# Side-chain changes in a minibinder against a putative phage coat protein

The starting design was a 68-residue minibinder whose first two helices were joined by a short loop. It had no reliably predicted position on its target, a putative coat protein from an unclassified Caudoviricetes virus.

Target sequence: MNTGKLKDRIKLLKKTPAKDSKGVTNKYDFIVIDSFRGNYRGLPGKEILMELAQINLRGGTLLTRYYKNANEDYMIKVNDGEIYEIVTFEHNDNKTSTLWTLRRARV

Starting sequence: QKTREERRQEDLLHSLRVIFLIYKAALKSGEMSASNLRKIKKILFKILRQRKEHSPEERAIKAFLENN

Computed backbone of the complex, before any changes:
Amino acid sequence: MNTGKLKDRIKLLKKTPAKDSKGVTNKYDFIVIDSFRGNYRGLPGKEILMELAQINLRGGTLLTRYYKNANEDYMIKVNDGEIYEIVTFEHNDNKTSTLWTLRRARV
Amino acid sequence: QKTREERRQEDLLHSLRVIFLIYKAALKSGEMSASNLRKIKKILFKILRQRKEHSPEERAIKAFLENN
């Protein structure tokens, strides 16, 4: 894998239930459990993609070094910006890289 | 060195791959409405009209439409 293209700063988040003052779980905290580098490719900003945004189909791909403990229940933050849900991930055959498919989180 | 057209085709294929995976996840979770499916199909047919026969984009779109 060409690591020279891993320019983005990635934070792996665990979604943890948070409780209000009455002990009722109403929301979630996102706890950073790891950080690494990756190459995030969002969807190009074209007329077609604006139509897709209207139906909430927003996301992209993230290419990283092999991440053994990948889990779809984690979340991804890219460059201290948007938080993404992990749709799926795939390790390559040689276990040198992981390709994550991400969609914008609904928080 | 990639040409402008090669770059445009790569961007389209990337976008299609992401759209198909997000769509499959939405179907599994029950989040896909019939209206949203129609909009996706309309966009895909628009793309298909503009593609050369036997392109990777054409094959991906046709496979999606056959299965959904």

All structures and outcomes were computed from modelled interfaces, not measured. Each candidate was made from, and compared with, the best design up to that point, called the template.

## 1. L21K

Binder L21, in helix 1, had no assignable contacts in the starting design. For L21K, the model expected binding to rise. K21 formed a salt bridge with target E90 and lay against T101. The charge pair probably helped fix the binder's position in a way leucine could not. This candidate became the template.

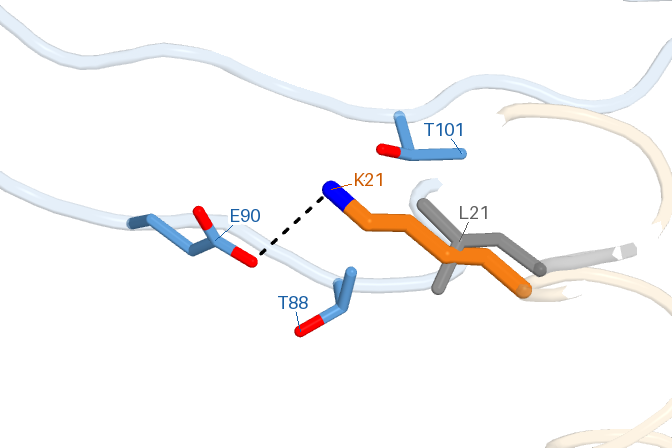
L21K beside target T88, E90 and T101, with the old side chain gray, the new one orange and target residues blue. Each close-up shows one of several predicted models, with close polar atoms joined by dashes; the discussion ignores those that don't recur across predictions.

## 2. H14Y

In helix 1, binder H14 hydrogen-bonded to the backbone of target R41 and G42 and touched R41, P44 and T61. With H14Y engineered in, the target was predicted to find the binder about as tight a partner. Y14 kept the R41 bond, hydrogen-bonded to T61 instead of G42 and reached L43. Binder I19 also gained L43, while S15 lost its bond to the P44 backbone. Gains and losses apparently balanced, and H14 was retained.

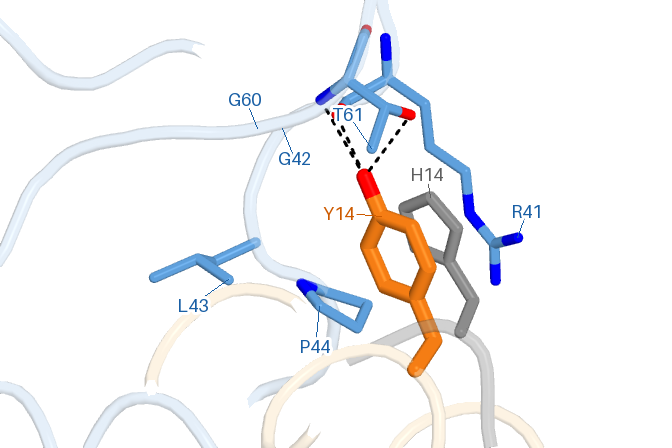
H14Y with target R41, G42, L43, P44, G60 and T61.

## 3. M32L

Binder M32, in the loop, only grazed target R103 and R106. The binder with M32L was expected to bind less avidly than the template. It could no longer be placed reliably, which such faint contacts did not explain, although branched leucine may have fitted less easily than flexible methionine. The change was dropped.

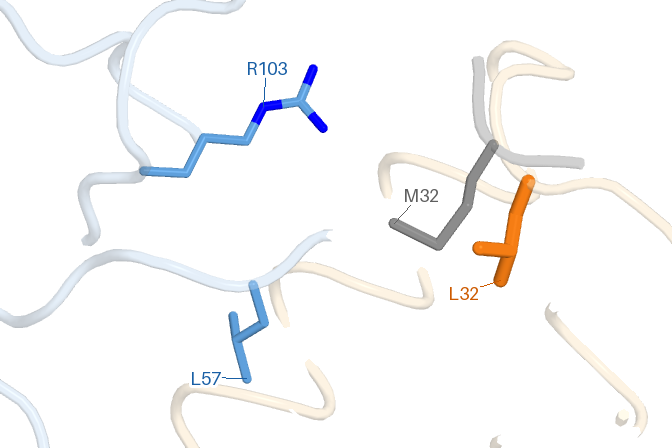
M32L near target L57 and R103.

## 4. I22K and K39Y

Binder I22, in helix 1, rested against target L57, V87 and R103, while K39, in helix 2, touched I55. With I22K and K39Y, predicted binding went down sharply. The binding position became uncertain. A lysine among nonpolar groups and beside an arginine was a plausible cause, but the tyrosine may also have contributed. Neither change was kept.

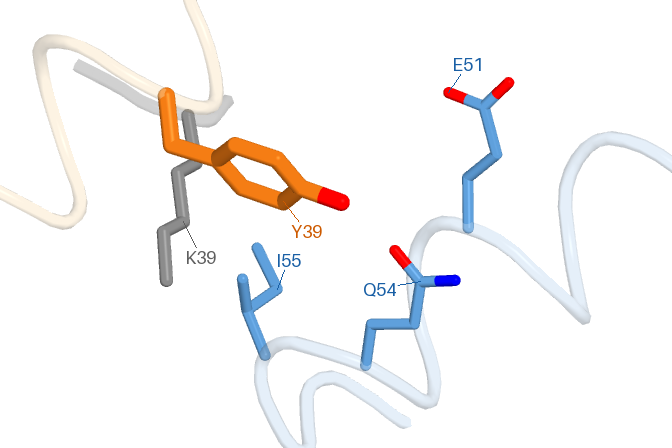
K39Y near target E51, Q54 and I55, with the candidate laid onto the earlier design's pose.

## 5. I43V

Binder I43, in helix 2, lay against target E51. Relative to the template, I43V made the modelled interaction neither clearly stronger nor weaker. Valine still reached E51, suggesting that isoleucine's extra carbon added little. The template kept I43.

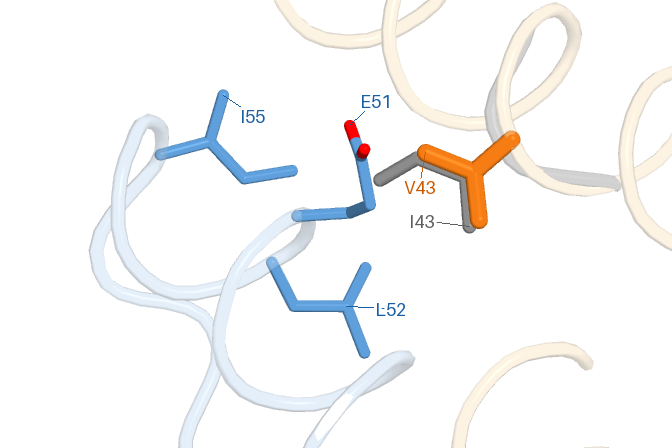
I43V with target E51, L52 and I55.

## 6. H14K

This change replaced the binder histidine that bonded to the backbone of target R41 and G42. The predicted interface after H14K was less stable. No dependable placement remained. Lysine lacked the flat ring shared by histidine and tyrosine and may have been repelled by target R41, so the template stood.

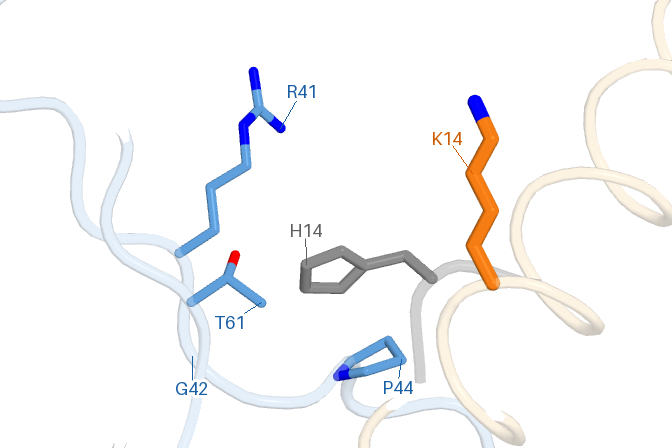
H14K with target R41, G42, P44 and T61.

## 7. H14D

Aspartate next replaced the same binder histidine, whose ring touched target R41, P44 and T61. For H14D, the model expected binding to fall. The position on the target was again unresolved. Since both charges fared poorly and tyrosine was tolerated, the site probably favored a ring able to make hydrogen bonds. H14 stayed.

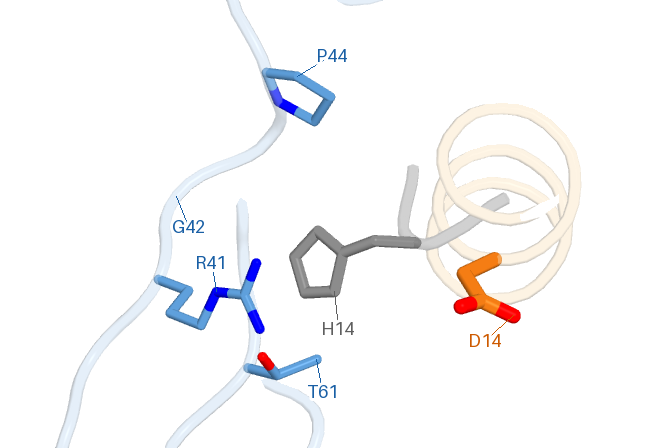
H14D with target R41, G42, P44 and T61.

## 8. E31Q

In the loop, binder E31 formed a salt bridge with target R103 but sat close to the like charge of E85. With E31Q built in, the binder was predicted to be an essentially unchanged partner. Q31 hydrogen-bonded to R103. Removing the charge probably gave up an attraction and a repulsion of similar size, and the change was not adopted.

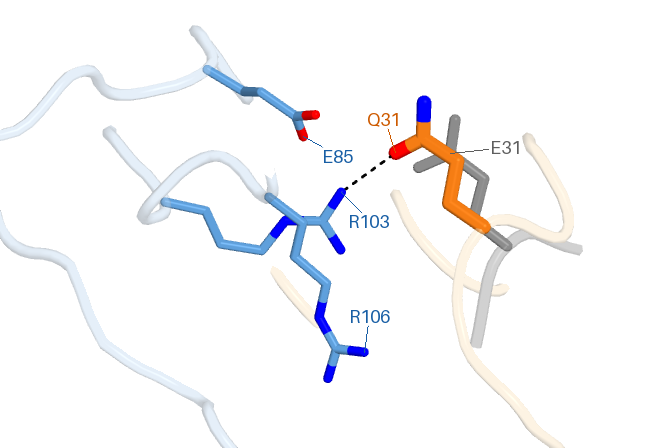
E31Q with target E85, R103 and R106.

## 9. S15L

Binder S15, in helix 1, hydrogen-bonded to the backbone of target P44. The S15L binder was expected to hold the target less avidly than the template. L15 met target L43, P44 and I48, but the hydrogen bond disappeared and binder H14 lost P44. H14Y had shed the same bond at no net cost, so leucine's bulk may have mattered more. Serine was retained.

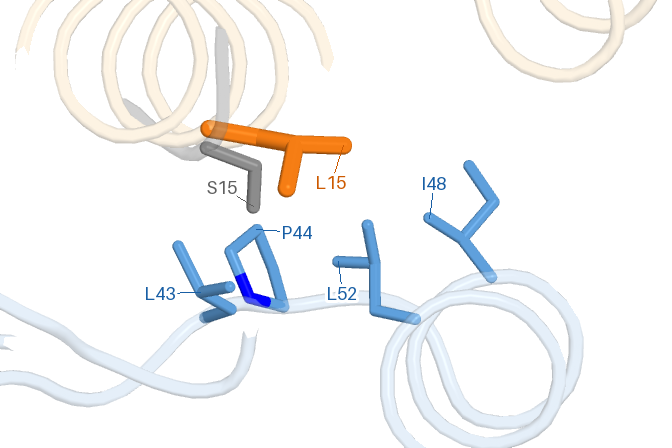
S15L with target L43, P44, I48 and L52.

## 10. E10I

Binder E10, in helix 1, made only marginal contact with target R41. With E10I, computed binding went down. The model could not settle on a placement. The contacts offered little explanation, though a longer-range attraction to R41 may have been lost. The template was unchanged.

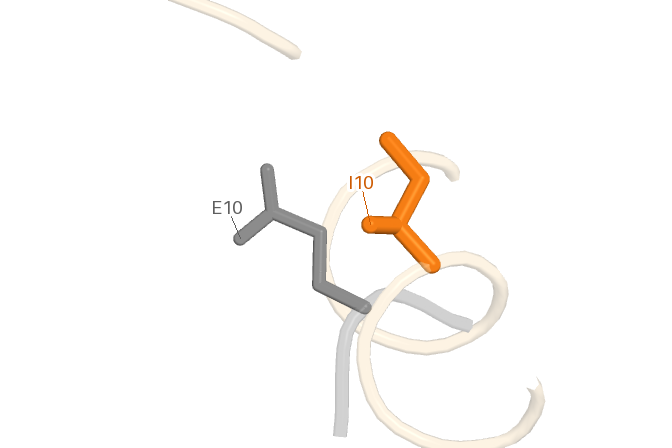
E10I, with no target residue close enough to be drawn.

## 11. V18F and I40G

Binder V18, in helix 1, sat against target L43 and G60, and I40, in helix 2, touched I55. Relative to the template, V18F and I40G made the predicted interaction weaker. The binder lost its defined position. Phenylalanine may have crowded the target backbone, or glycine may have removed a contact and loosened the helix. The two effects were not separated, and both changes were discarded.

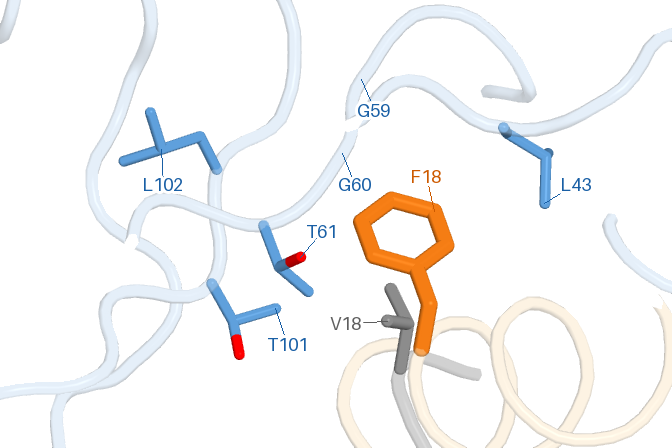
V18F with target L43, G59, G60, T61, T101 and L102.

## 12. N36L and K46R

In helix 2, binder N36 brushed target I55, while K46 lay against E51 and formed a salt bridge with it. The modelled interface after N36L and K46R was far more stable. L36 settled against I55, and R46 preserved both interactions with E51. Binder I19 gained target L43 and L57, and R8 gained E47. Meanwhile, binder H14 and S15 lost contacts with P44, and I40 lost I55.

Leucine plausibly suited the nonpolar I55 better than asparagine did, but neither change was tested alone. Both entered the template.

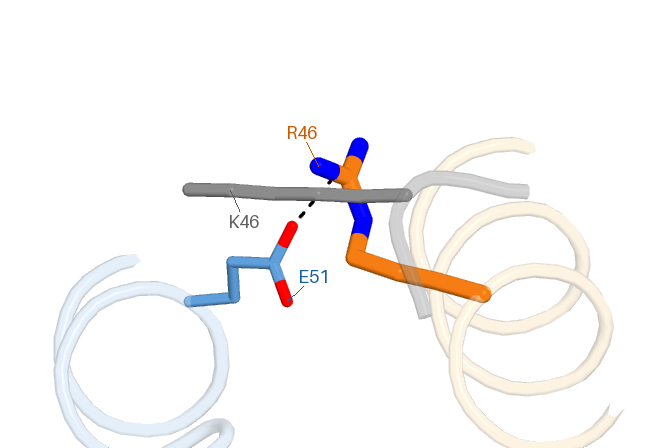
K46R with target E51.

## 13. K21L and I22M

Binder K21 paired with target E90 and touched T101, while I22 contacted L57, V87 and R103. For K21L with I22M, the model expected binding to fall. L21 touched T88 and T101 without a salt bridge, and M22 exchanged V87 for G59. Binder H14 regained P44 but lost its bond to R41, and R8 lost E47. A cost from the missing charge pair would agree with the first candidate, though methionine may have shared responsibility. The pair was rejected.

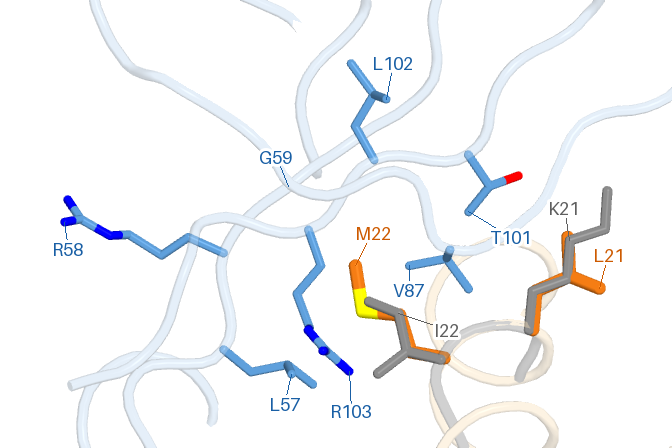
I22M and K21L with target L57, R58, G59, V87, T101, L102 and R103.

## 14. H14Y and I22Y

Binder H14 bonded to the backbone of target R41 and G42, and I22 lay among L57, V87 and R103. With H14Y and I22Y introduced, the target was expected to find the binder a similarly tight partner. Y14 repeated its earlier contacts. Y22 added T101 and L102 and hydrogen-bonded to the backbone of G60 and L102. Binder I40 gained L57, but V18 lost G60, I19 lost L57 and R8 lost E47. These losses may have offset the gains, and the template remained.

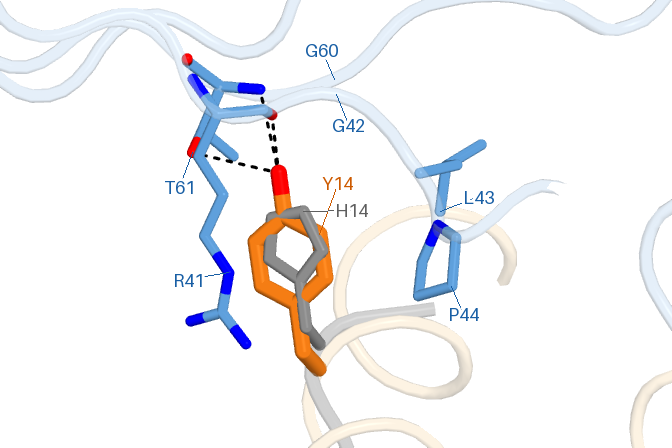
H14Y with target R41, G42, L43, P44, G60 and T61.

## 15. V18N

Binder V18 presented a small nonpolar side chain to target L43 and G60. The binder with V18N was predicted to bind far less avidly than the template. N18 kept both neighbors and added T61, while binder R8 lost its salt bridge with E47 and I19 lost L57. New contacts from binder H14 to P44 and I40 to L57 did not compensate. Covering a polar amide without a hydrogen-bond partner was probably costly, and valine was kept.

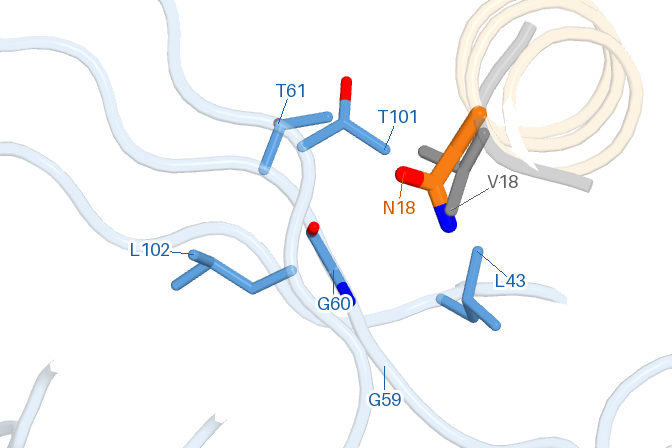
V18N with target L43, G59, G60, T61, T101 and L102.

## 16. I22W

This change replaced the binder isoleucine that touched target L57, V87 and R103. With I22W, predicted binding went up. W22 kept those neighbors, added L43, L52, R58, G59 and L102, and hydrogen-bonded to the L102 backbone. Binder M32 gained R103 and I40 gained L57, although R8 lost E47 and I19 lost L57.

The broad indole ring probably filled this largely nonpolar pocket more completely, with its NH supplying the hydrogen bond. Unlike tyrosine in the earlier pair, it reached L43 and L52. I22W was carried forward.

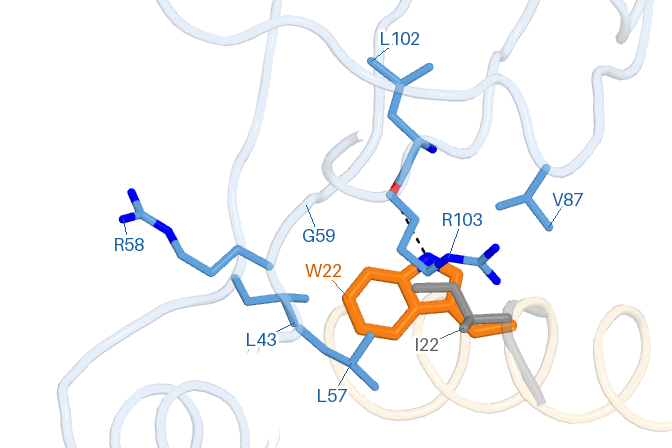
I22W with target L43, L57, R58, G59, V87, L102 and R103.

## 17. M32I

Binder M32 now rested against target R103. Relative to the template, M32I made the computed interaction much weaker. I32 had no persistent target contact, and binder I19 lost L43, although H14 and S15 regained P44. Together with M32L, this suggested that the loop position suited a long, unbranched side chain. Methionine stayed.

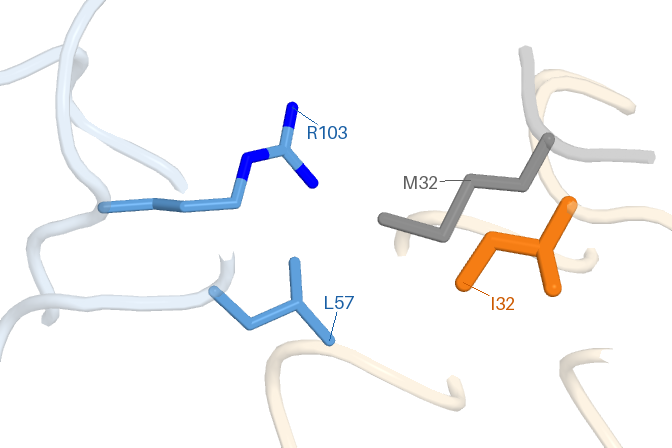
M32I near target L57 and R103.

## 18. S15A and I19K

In helix 1, binder S15 lightly touched target L43, P44 and I48, while I19 lay against L43 and L52. The predicted interface after S15A and I19K was far less stable. A15 contacted P44, but K19 only skimmed L43 and L49. Binder M32 lost R103, and I40 lost L57. A charge facing target leucines was a likely cause, though the alanine's share was unknown. Neither change was kept.

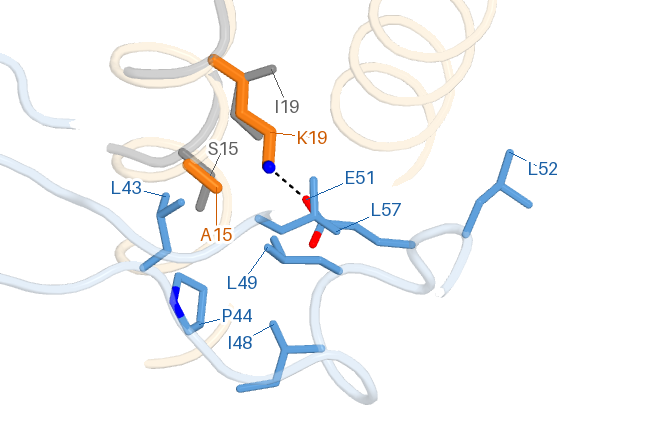
I19K and S15A with target L43, P44, I48, L49, E51, L52 and L57.

## The final design and what the target favored

The best design was candidate 16, carrying L21K, I22W, N36L and K46R. It had a confidently modelled interface and was predicted to bind far better than the starting design.

Final sequence: QKTREERRQEDLLHSLRVIFKWYKAALKSGEMSASLLRKIKKILFRILRQRKEHSPEERAIKAFLENN

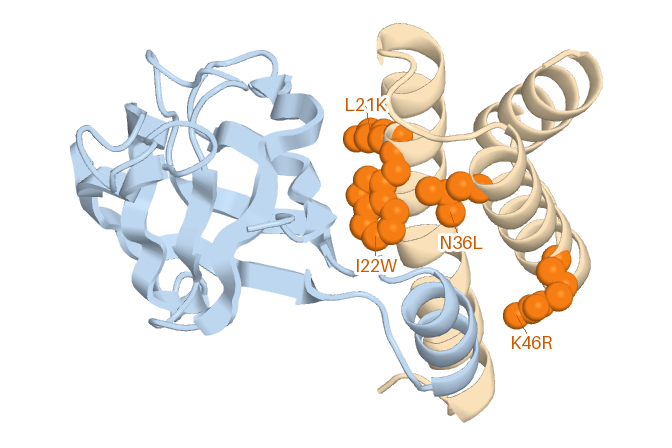
The final complex, with the target pale blue, the binder pale orange and side chains that differ from the start as orange spheres.

The predictions favored a nonpolar center built on helix 1. Binder W22 filled the pocket lined by target L43, L52, L57, V87 and L102, with compact V18 and I19 covering L43 beside it. Helix 2 extended this surface, placing binder L36, I40 and I47 against target I55, L57 and I48, respectively.

Around that center, the model favored complementary charges: binder K21 with target E90, R46 with E51, and D11 with R41, though D11 was never varied. Binder position 14 suited a hydrogen-bonding ring, either histidine or tyrosine, and position 32 suited methionine against target R103. Binder positions 31 and 43 tolerated conservative changes.

In the binder, the predictions argued against lysine or aspartate at 14, leucine at 15, asparagine at 18, branched side chains at 32 and isoleucine in place of E10. Lysine at 19 or 22, phenylalanine at 18 and glycine at 40 also looked unfavorable, but were seen only in paired changes.